Interviewer: The target is an SMI1/KNR4 family protein from Xanthocytophaga: MEFISYPDLCVLLHETFPRYPLDRLNRYDITPATFEKIAELYNLPLPYKELPELLAFEEDTEKLYTKLFGETSVKDGKLIIITDEFIKEKKFAVMGSSYLHTFIHDYYSETYGMSLFQPLDVVFWYVDQKLLLLVHHEGYYAWLSYNWCKRNIR

The starting minibinder is: SKEEIKAIAKEIYFEVKENWRIKRDLASEVHESGGEDPELEAEYDIAEAEFDVVSDKYKALMKALK

Predicted complex (target, then binder):
Amino acid sequence: MEFISYPDLCVLLHETFPRYPLDRLNRYDITPATFEKIAELYNLPLPYKELPELLAFEEDTEKLYTKLFGETSVKDGKLIIITDEFIKEKKFAVMGSSYLHTFIHDYYSETYGMSLFQPLDVVFWYVDQKLLLLVHHEGYYAWLSYNWCKRNIR
Amino acid sequence: SKEEIKAIAKEIYFEVKENWRIKRDLASEVHESGGEDPELEAEYDIAEAEFDVVSDKYKALMKALK
């Protein structure tokens, strides 16, 4: 597990989504709303689904993990995780995506005393798969695909 | 007792969510103003400080439950 700096994350996001201004990335928190704006700029589908368990006090983290990831198979690759705590620290965890379950259970809750999924926003950026999971603090989530090949958009 | 800590943590959890929403909505308003509204930026700074206090309390309570 490594970390990427805030400025380097912003550059990488801008290189990936050049229509979204680097100045805006540098100025404001990076949240699901950021990627909602990006999806709008690129006409990408963003099918939010409800997950009311996200709103509950201290829902079982393994239950939430299973509901968010249990039906989606993502190949091993580079994963960047964006949370409010990482924004405050100005650095973001970077890992192989197969490490995610261990990261959630062994690192994040120990370090921050807070579930990765609750109560705030979190974004999972699967860089190699051109895929993001947006987990919204109001109990919604969406998988955003930005593969420029239309076979991922129907 | 752990039961008392959990009850308090549950109340603080919902305060964290509400303060986060307020902070994020103000950040959006500051962005839309182009950073040219000092009164709005002051409101954001207050909301951020209030969120940090509540978030720190929540984290401390949740660590005590482990």
């Amino acid at each position: 597990m490594e970390f990427i700096s805030y400025p380097d994350l912003c550059v990488l996001l801008h290189e990936t989504f050049p229509r979204y201004p680097l100045d805006r990335l540098n100025r404001y928190d990076i949240t699901p709303a950021t990627f909602e704006k990006i999806a709008e700029l690129y006409n990408l589908p963003l099918p939010y689904k409800e997950l009311p368990e996200l709103l509950a006090f201290e829902e079982d983290t393994e239950k939430l993990y299973t509901k968010l990831f249990g039906e989606t198979s993502v190949k091993d690759g580079k994963l960047i995780i964006i949370t409010d705590e990482f924004i405050k620290e100005k650095k973001f965890a970077v890992m192989g995506s197969s490490y995610l379950h261990t990261f959630i259970h062994d690192y994040y809750s120990e370090t921050y005393g807070m579930s990765l999924f609750q109560p705030l926003d979190v974004v999972f950026w699967y860089v190699d798969q051109k895929l993001l999971l947006l987990v919204h603090h109001e109990g919604y989530y969406a998988w955003l695909s930005y593969n420029w090949c239309k076979r991922n958009i129907r | 007792s752990k039961e008392e800590i959990k009850a308090i943590a549950k109340e603080i959890y919902f305060e964290v969510k509400e303060n986060w929403r307020i902070k994020r909505d103000l950040a959006s308003e500051v962005h839309e103003s182009g950073g040219e509204d000092p009164e709005l930026e002051a409101e954001y700074d207050i909301a951020e400080a209030e969120f940090d206090v509540v978030s720190d309390k929540y984290k401390a309570l949740m660590k005590a439950l482990k």

Designer: Every structure and outcome here is a prediction, with no measured affinity behind it.

Interviewer: Binder K10, in the first helix, rests against target F57. Would K10Y help or hurt?

Designer: Hurt, by prediction. Tyrosine still meets F57, while binder F51 loses target D84. The contacts don't clearly explain the drop.

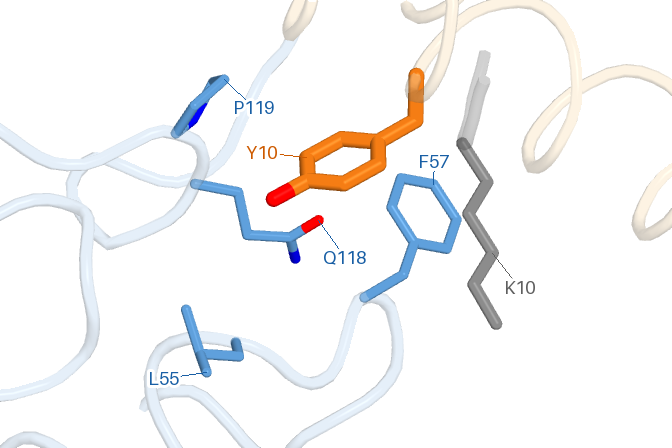
K10Y near target L55, F57, Q118 and P119, with the old side chain gray, the new one orange and target residues blue. These views use one predicted model apiece and draw its polar contacts as dashes; the description keeps to bonds found in a majority of the models.

Interviewer: The next variant pairs K10I with Y58F, where the second helix touches target M114 and P119. Does that compromise binding?

Designer: Yes, predicted binding falls. Both keep their partners and F58 adds target F57, but binder A9 loses it. Neither edit can be singled out.

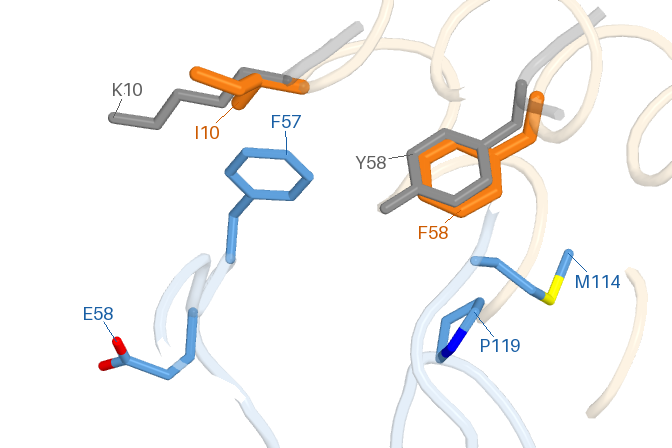
K10I and Y58F near target F57, E58, M114 and P119.

Interviewer: With K10R and Y58N at those same positions, how does the binder compare with the baseline?

Designer: It is predicted to bind far worse, with no reliable placement on the target. Swapping a ring for small, polar asparagine may cost nonpolar packing, though arginine could contribute.

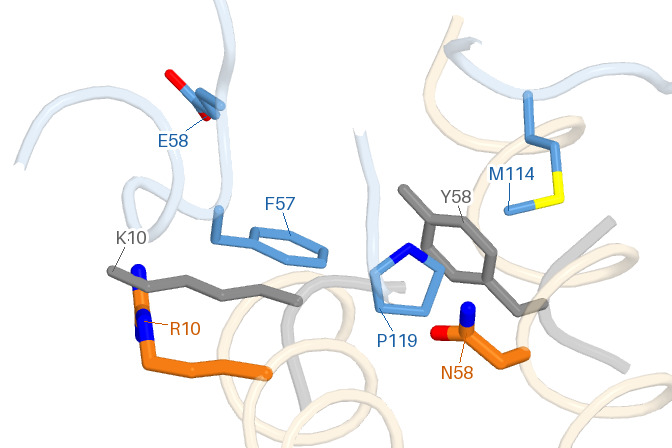
K10R and Y58N near target F57, E58, M114 and P119.

Interviewer: Binder A27, in the first helix, only grazes target Y28. Does A27E strengthen the hold?

Designer: Yes, in the prediction, and this becomes the baseline. Glutamate lies against Y28 and hydrogen-bonds to the backbone of target D29. That reach apparently outweighs having two negative charges close together.

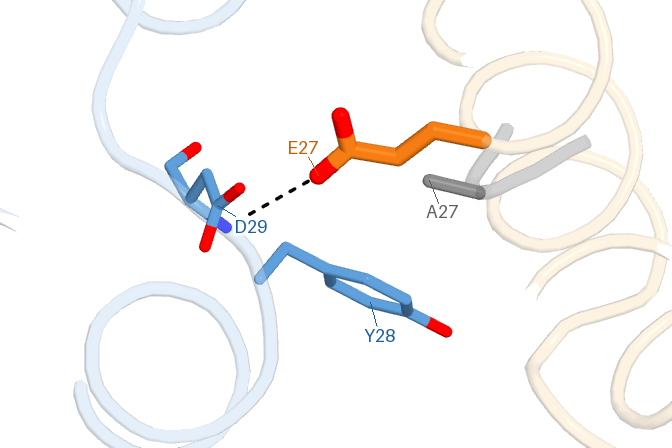
A27E near target Y28 and D29.

Interviewer: Binder K6 touches target F57, and binder V16 touches target P119. Would K6L with V16M help or hurt?

Designer: Neither, as modelled, so the baseline stays. Leucine keeps F57, and methionine moves to target M114. Binder Y58 gains a hydrogen bond while Y13 and K17 lose some, so the changes may offset.

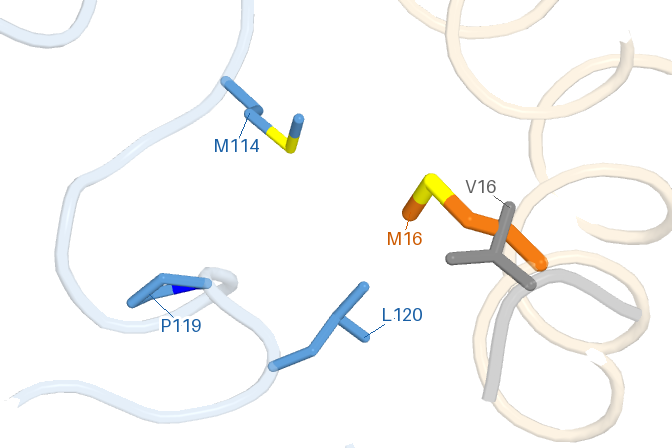
V16M near target M114, P119 and L120.

Interviewer: Binder K17 touches target L55 and P119 and hydrogen-bonds to the P119 and H137 backbones. Binder F51 meets target L120. Do K17L and F51E compromise binding?

Designer: Yes, severely, by prediction, and no dependable pose emerges. Leucine cannot make lysine's hydrogen bonds, and glutamate brings charge to a nonpolar contact. Either could be responsible.

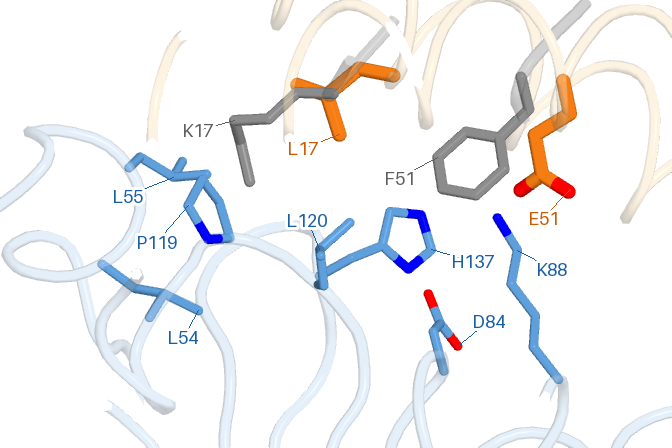
K17L and F51E near target L55, D84, P119, L120 and H137.

Interviewer: Binder G34, in the loop, brushes target Y28. How does G34W compare?

Designer: Its predicted binding is comparable, and it isn't kept. Tryptophan reaches target P21 and R24, but binder Y13 and M62 each lose some packing, perhaps cancelling the gain.

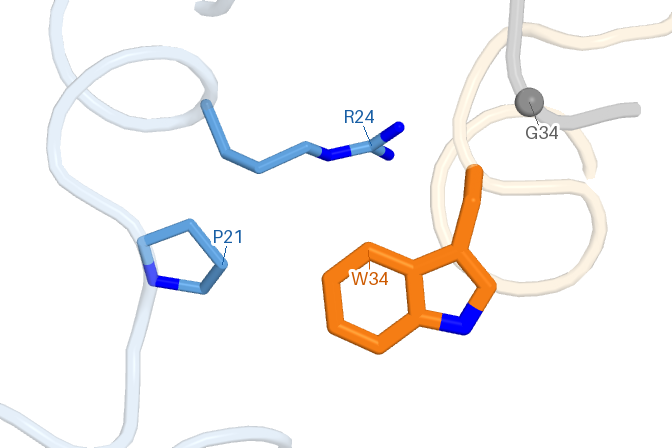
G34W near target P21 and R24.

Interviewer: Binder H31 leans on target R24 and Y28, and binder E41 forms a salt bridge with target R27. Do H31M and E41D strengthen the hold?

Designer: Yes, computed binding improves, and both carry forward. Methionine keeps only Y28, the shorter aspartate has no lasting contact, and binder R24 gains target D29. Flexible methionine may suit the aromatic ring, but the contacts hardly explain the gain, and neither edit is isolated.

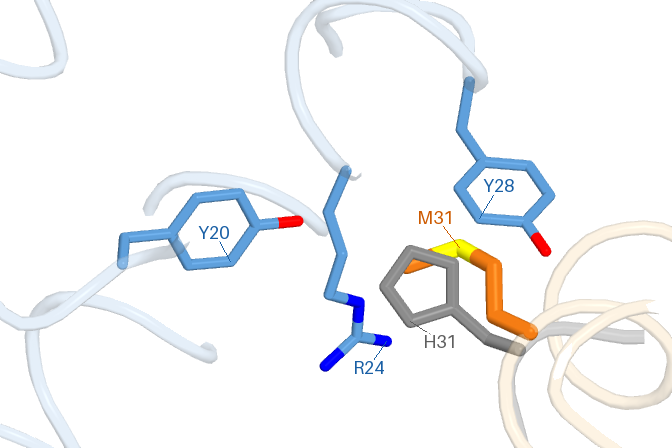
H31M near target Y20, R24 and Y28.

Interviewer: Binder Y13 sits against target A56, F57, Q118 and P119, hydrogen-bonding to Q118 and the L54 and A56 backbones. Would Y13L help or hurt?

Designer: Hurt badly, the prediction says. Leucine retains only F57 and P119, with none of those hydrogen bonds. This site seems to need both a broad ring and a polar tip.

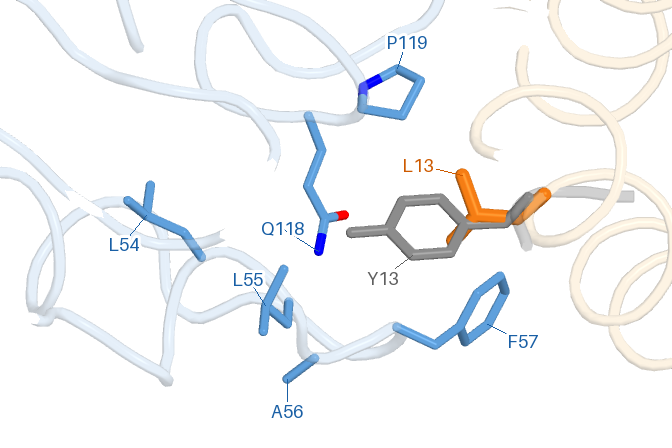
Y13L near target L54, A56, F57, Q118 and P119.

Interviewer: Binder F51 contacts target L120, and terminal K66 skims target S109 and E110. Do F51L and K66Q compromise binding?

Designer: Yes, the predicted loss is large. Glutamine hydrogen-bonds to the S109 backbone, but leucine leaves L120 and just grazes target D84. I suspect the missing ring, although both variants changing F51 carry a second edit.

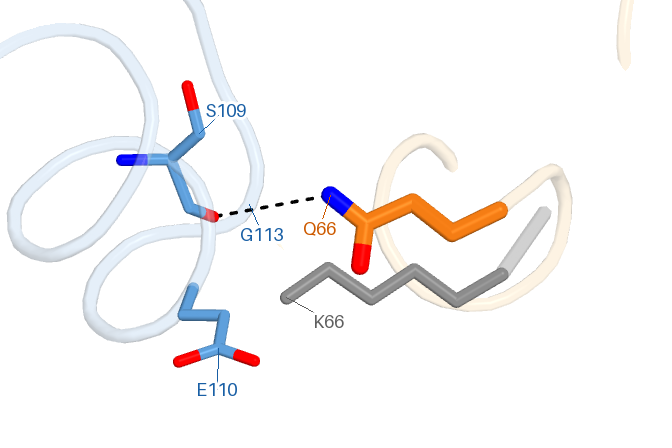
K66Q near target S109, E110 and G113.

Interviewer: Binder W20 lies against target D84, L120, D121 and H137, hydrogen-bonding to the last two. How does W20Y compare?

Designer: It is predicted to bind better and becomes the baseline. Tyrosine keeps that packing and hydrogen-bonds to D84 and D121. Binder K6 and R24 also gain salt bridges with target E58 and D84, respectively. A smaller ring bearing a hydroxyl probably suits this acidic patch.

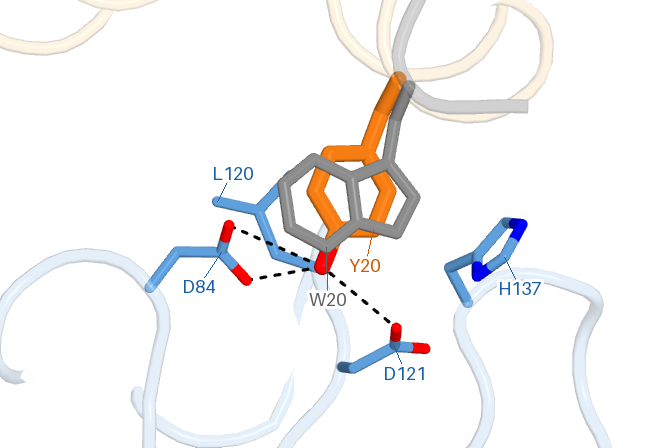
W20Y near target D84, L120, D121 and H137.

Interviewer: Binder K17 now touches target L55, P119 and the H137 backbone, and binder M31 touches target Y28. Do K17Q and M31A strengthen the hold?

Designer: No, modelled binding stays about level, and neither is kept. Glutamine hydrogen-bonds to the L55 backbone instead, and alanine still reaches Y28. Neither lysine's charge nor methionine's length looks essential.

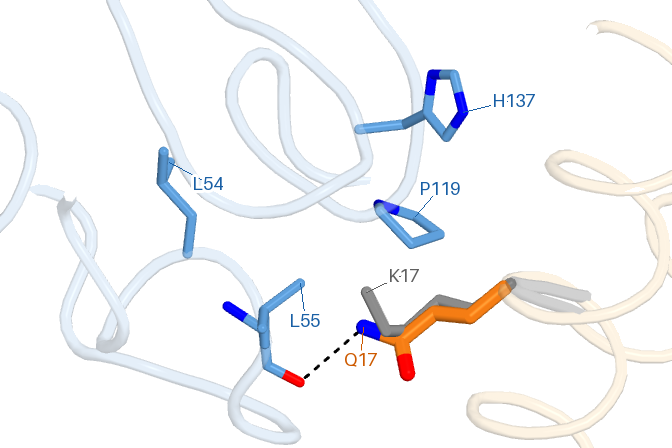
K17Q near target L54, L55, P119 and H137.

Interviewer: Binder F14 also rests on target F57. Would F14Q help or hurt?

Designer: Neither, really, in the prediction, so F14 stays. Glutamine makes no lasting contact, and binder K17 shifts its hydrogen bond to the target L55 backbone. Other binder residues surround F57, which may make this ring dispensable.

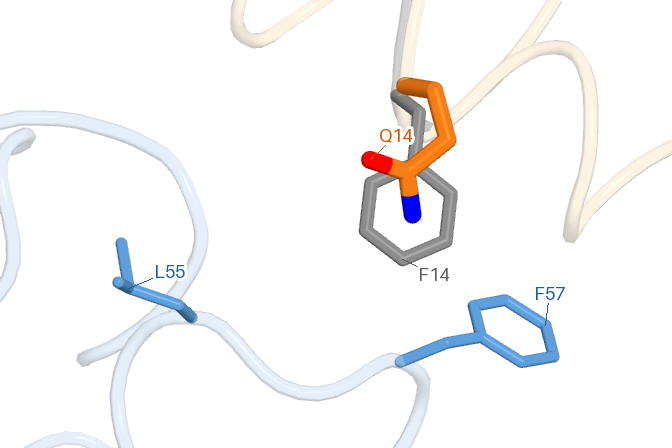
F14Q near target L55 and F57.

Interviewer: In the second helix, binder Y44 grazes target D29, and binder D52 forms a salt bridge with target K88. Do Y44F and D52H compromise binding?

Designer: No, the variant is predicted to match the baseline, which stays. Neither new residue holds a target contact, suggesting that the salt bridge contributes little.

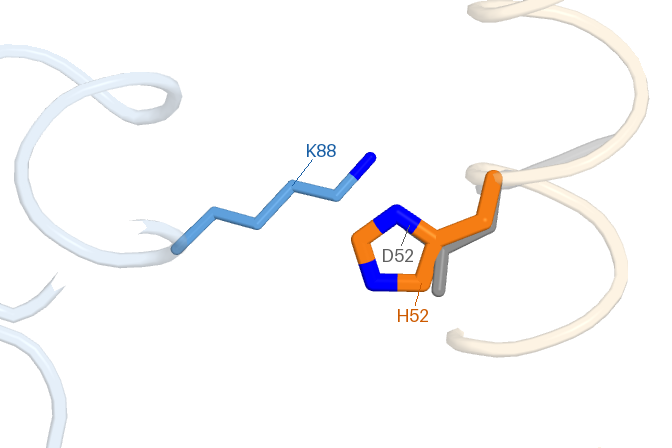
D52H near target K88.

Interviewer: Binder E36, in the loop, has no stable target contact. How does E36K compare?

Designer: Computed binding is similar, and it isn't adopted. Lysine finds no partner either, so the reversed charge is probably too distant to matter.

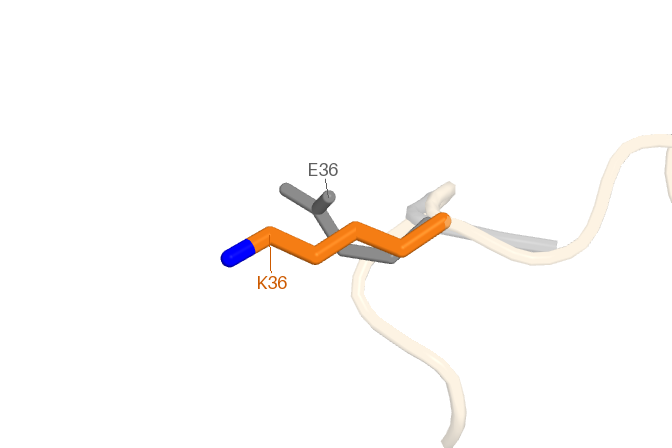
E36K, with no target residue near enough to draw.

Interviewer: Back at binder D52 and its salt bridge to target K88, does D52E strengthen the hold?

Designer: No, predicted binding is roughly unchanged, so D52 remains. The longer acid keeps the bridge, another sign that this position is permissive.

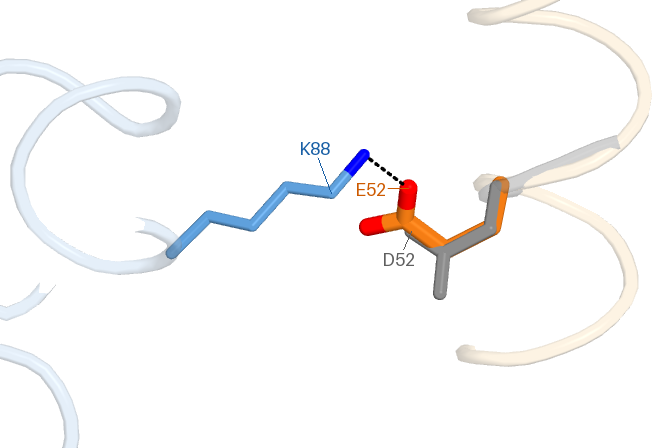
D52E near target K88.

Interviewer: Binder E27 hydrogen-bonds to the backbone of target D29, close to its negative charge. Would E27V help or hurt?

Designer: Hurt greatly, as modelled. Valine touches target Y28 but cannot make that bond, and the pose shifts: binder K6 and A9 leave target F57, while binder Y13 and F14 meet target M114. The earlier alanine lacked the bond too, so valine's branching, often awkward in helices, may add to the damage.

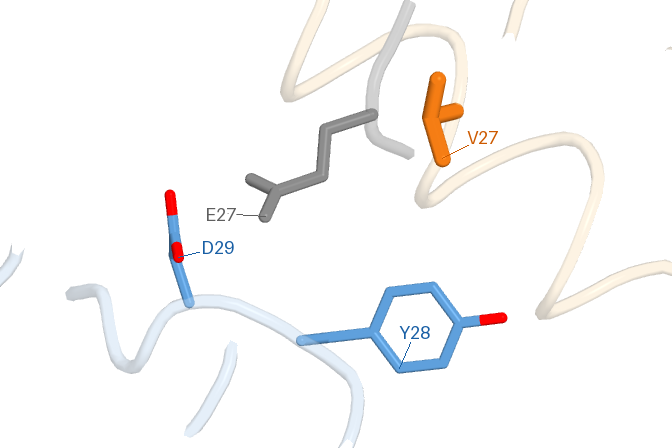
E27V near target Y28 and D29.

Interviewer: Which design is best overall?

Designer: The one carrying W20Y, A27E, H31M and E41D. It has a confidently modelled interface and is predicted to bind far better than the start: SKEEIKAIAKEIYFEVKENYRIKRDLESEVMESGGEDPELDAEYDIAEAEFDVVSDKYKALMKALK

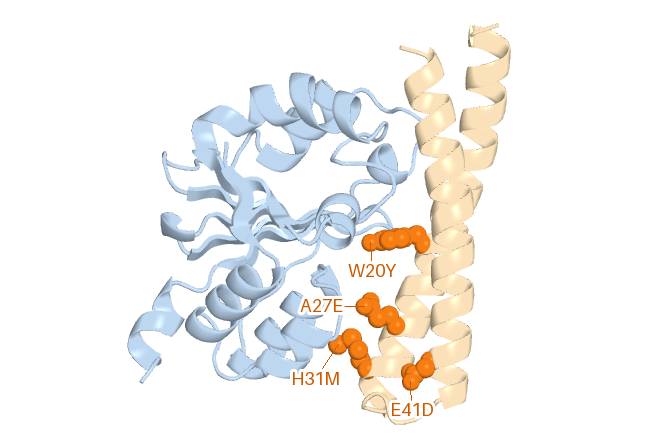
The final complex, target pale blue and binder pale orange, with side chains that differ from the start as orange spheres.

Interviewer: What does this target want from a binder?

Designer: The predictions favor a first helix with rings and hydrogen-bonding tips in particular places. That means tyrosine at binder position 13, beside target L54 to F57, Q118 and P119; tyrosine at 20, facing target D84 and D121; and glutamate at 27, reaching the target D29 backbone. Lysine is the best-supported choice at 10, against target F57, and a long polar side chain suits 17.

On the second helix, they favor keeping F51 against target L120 and Y58 against target F57 and M114, though that evidence comes from paired edits, as does the support for M31 with D41. Binder positions 14, 34, 36, 44 and 52 tolerate the changes tried without predicted gain.

They argue against leucine at 13, valine at 27, tyrosine at 10 and, less certainly, removing the rings at 51 and 58.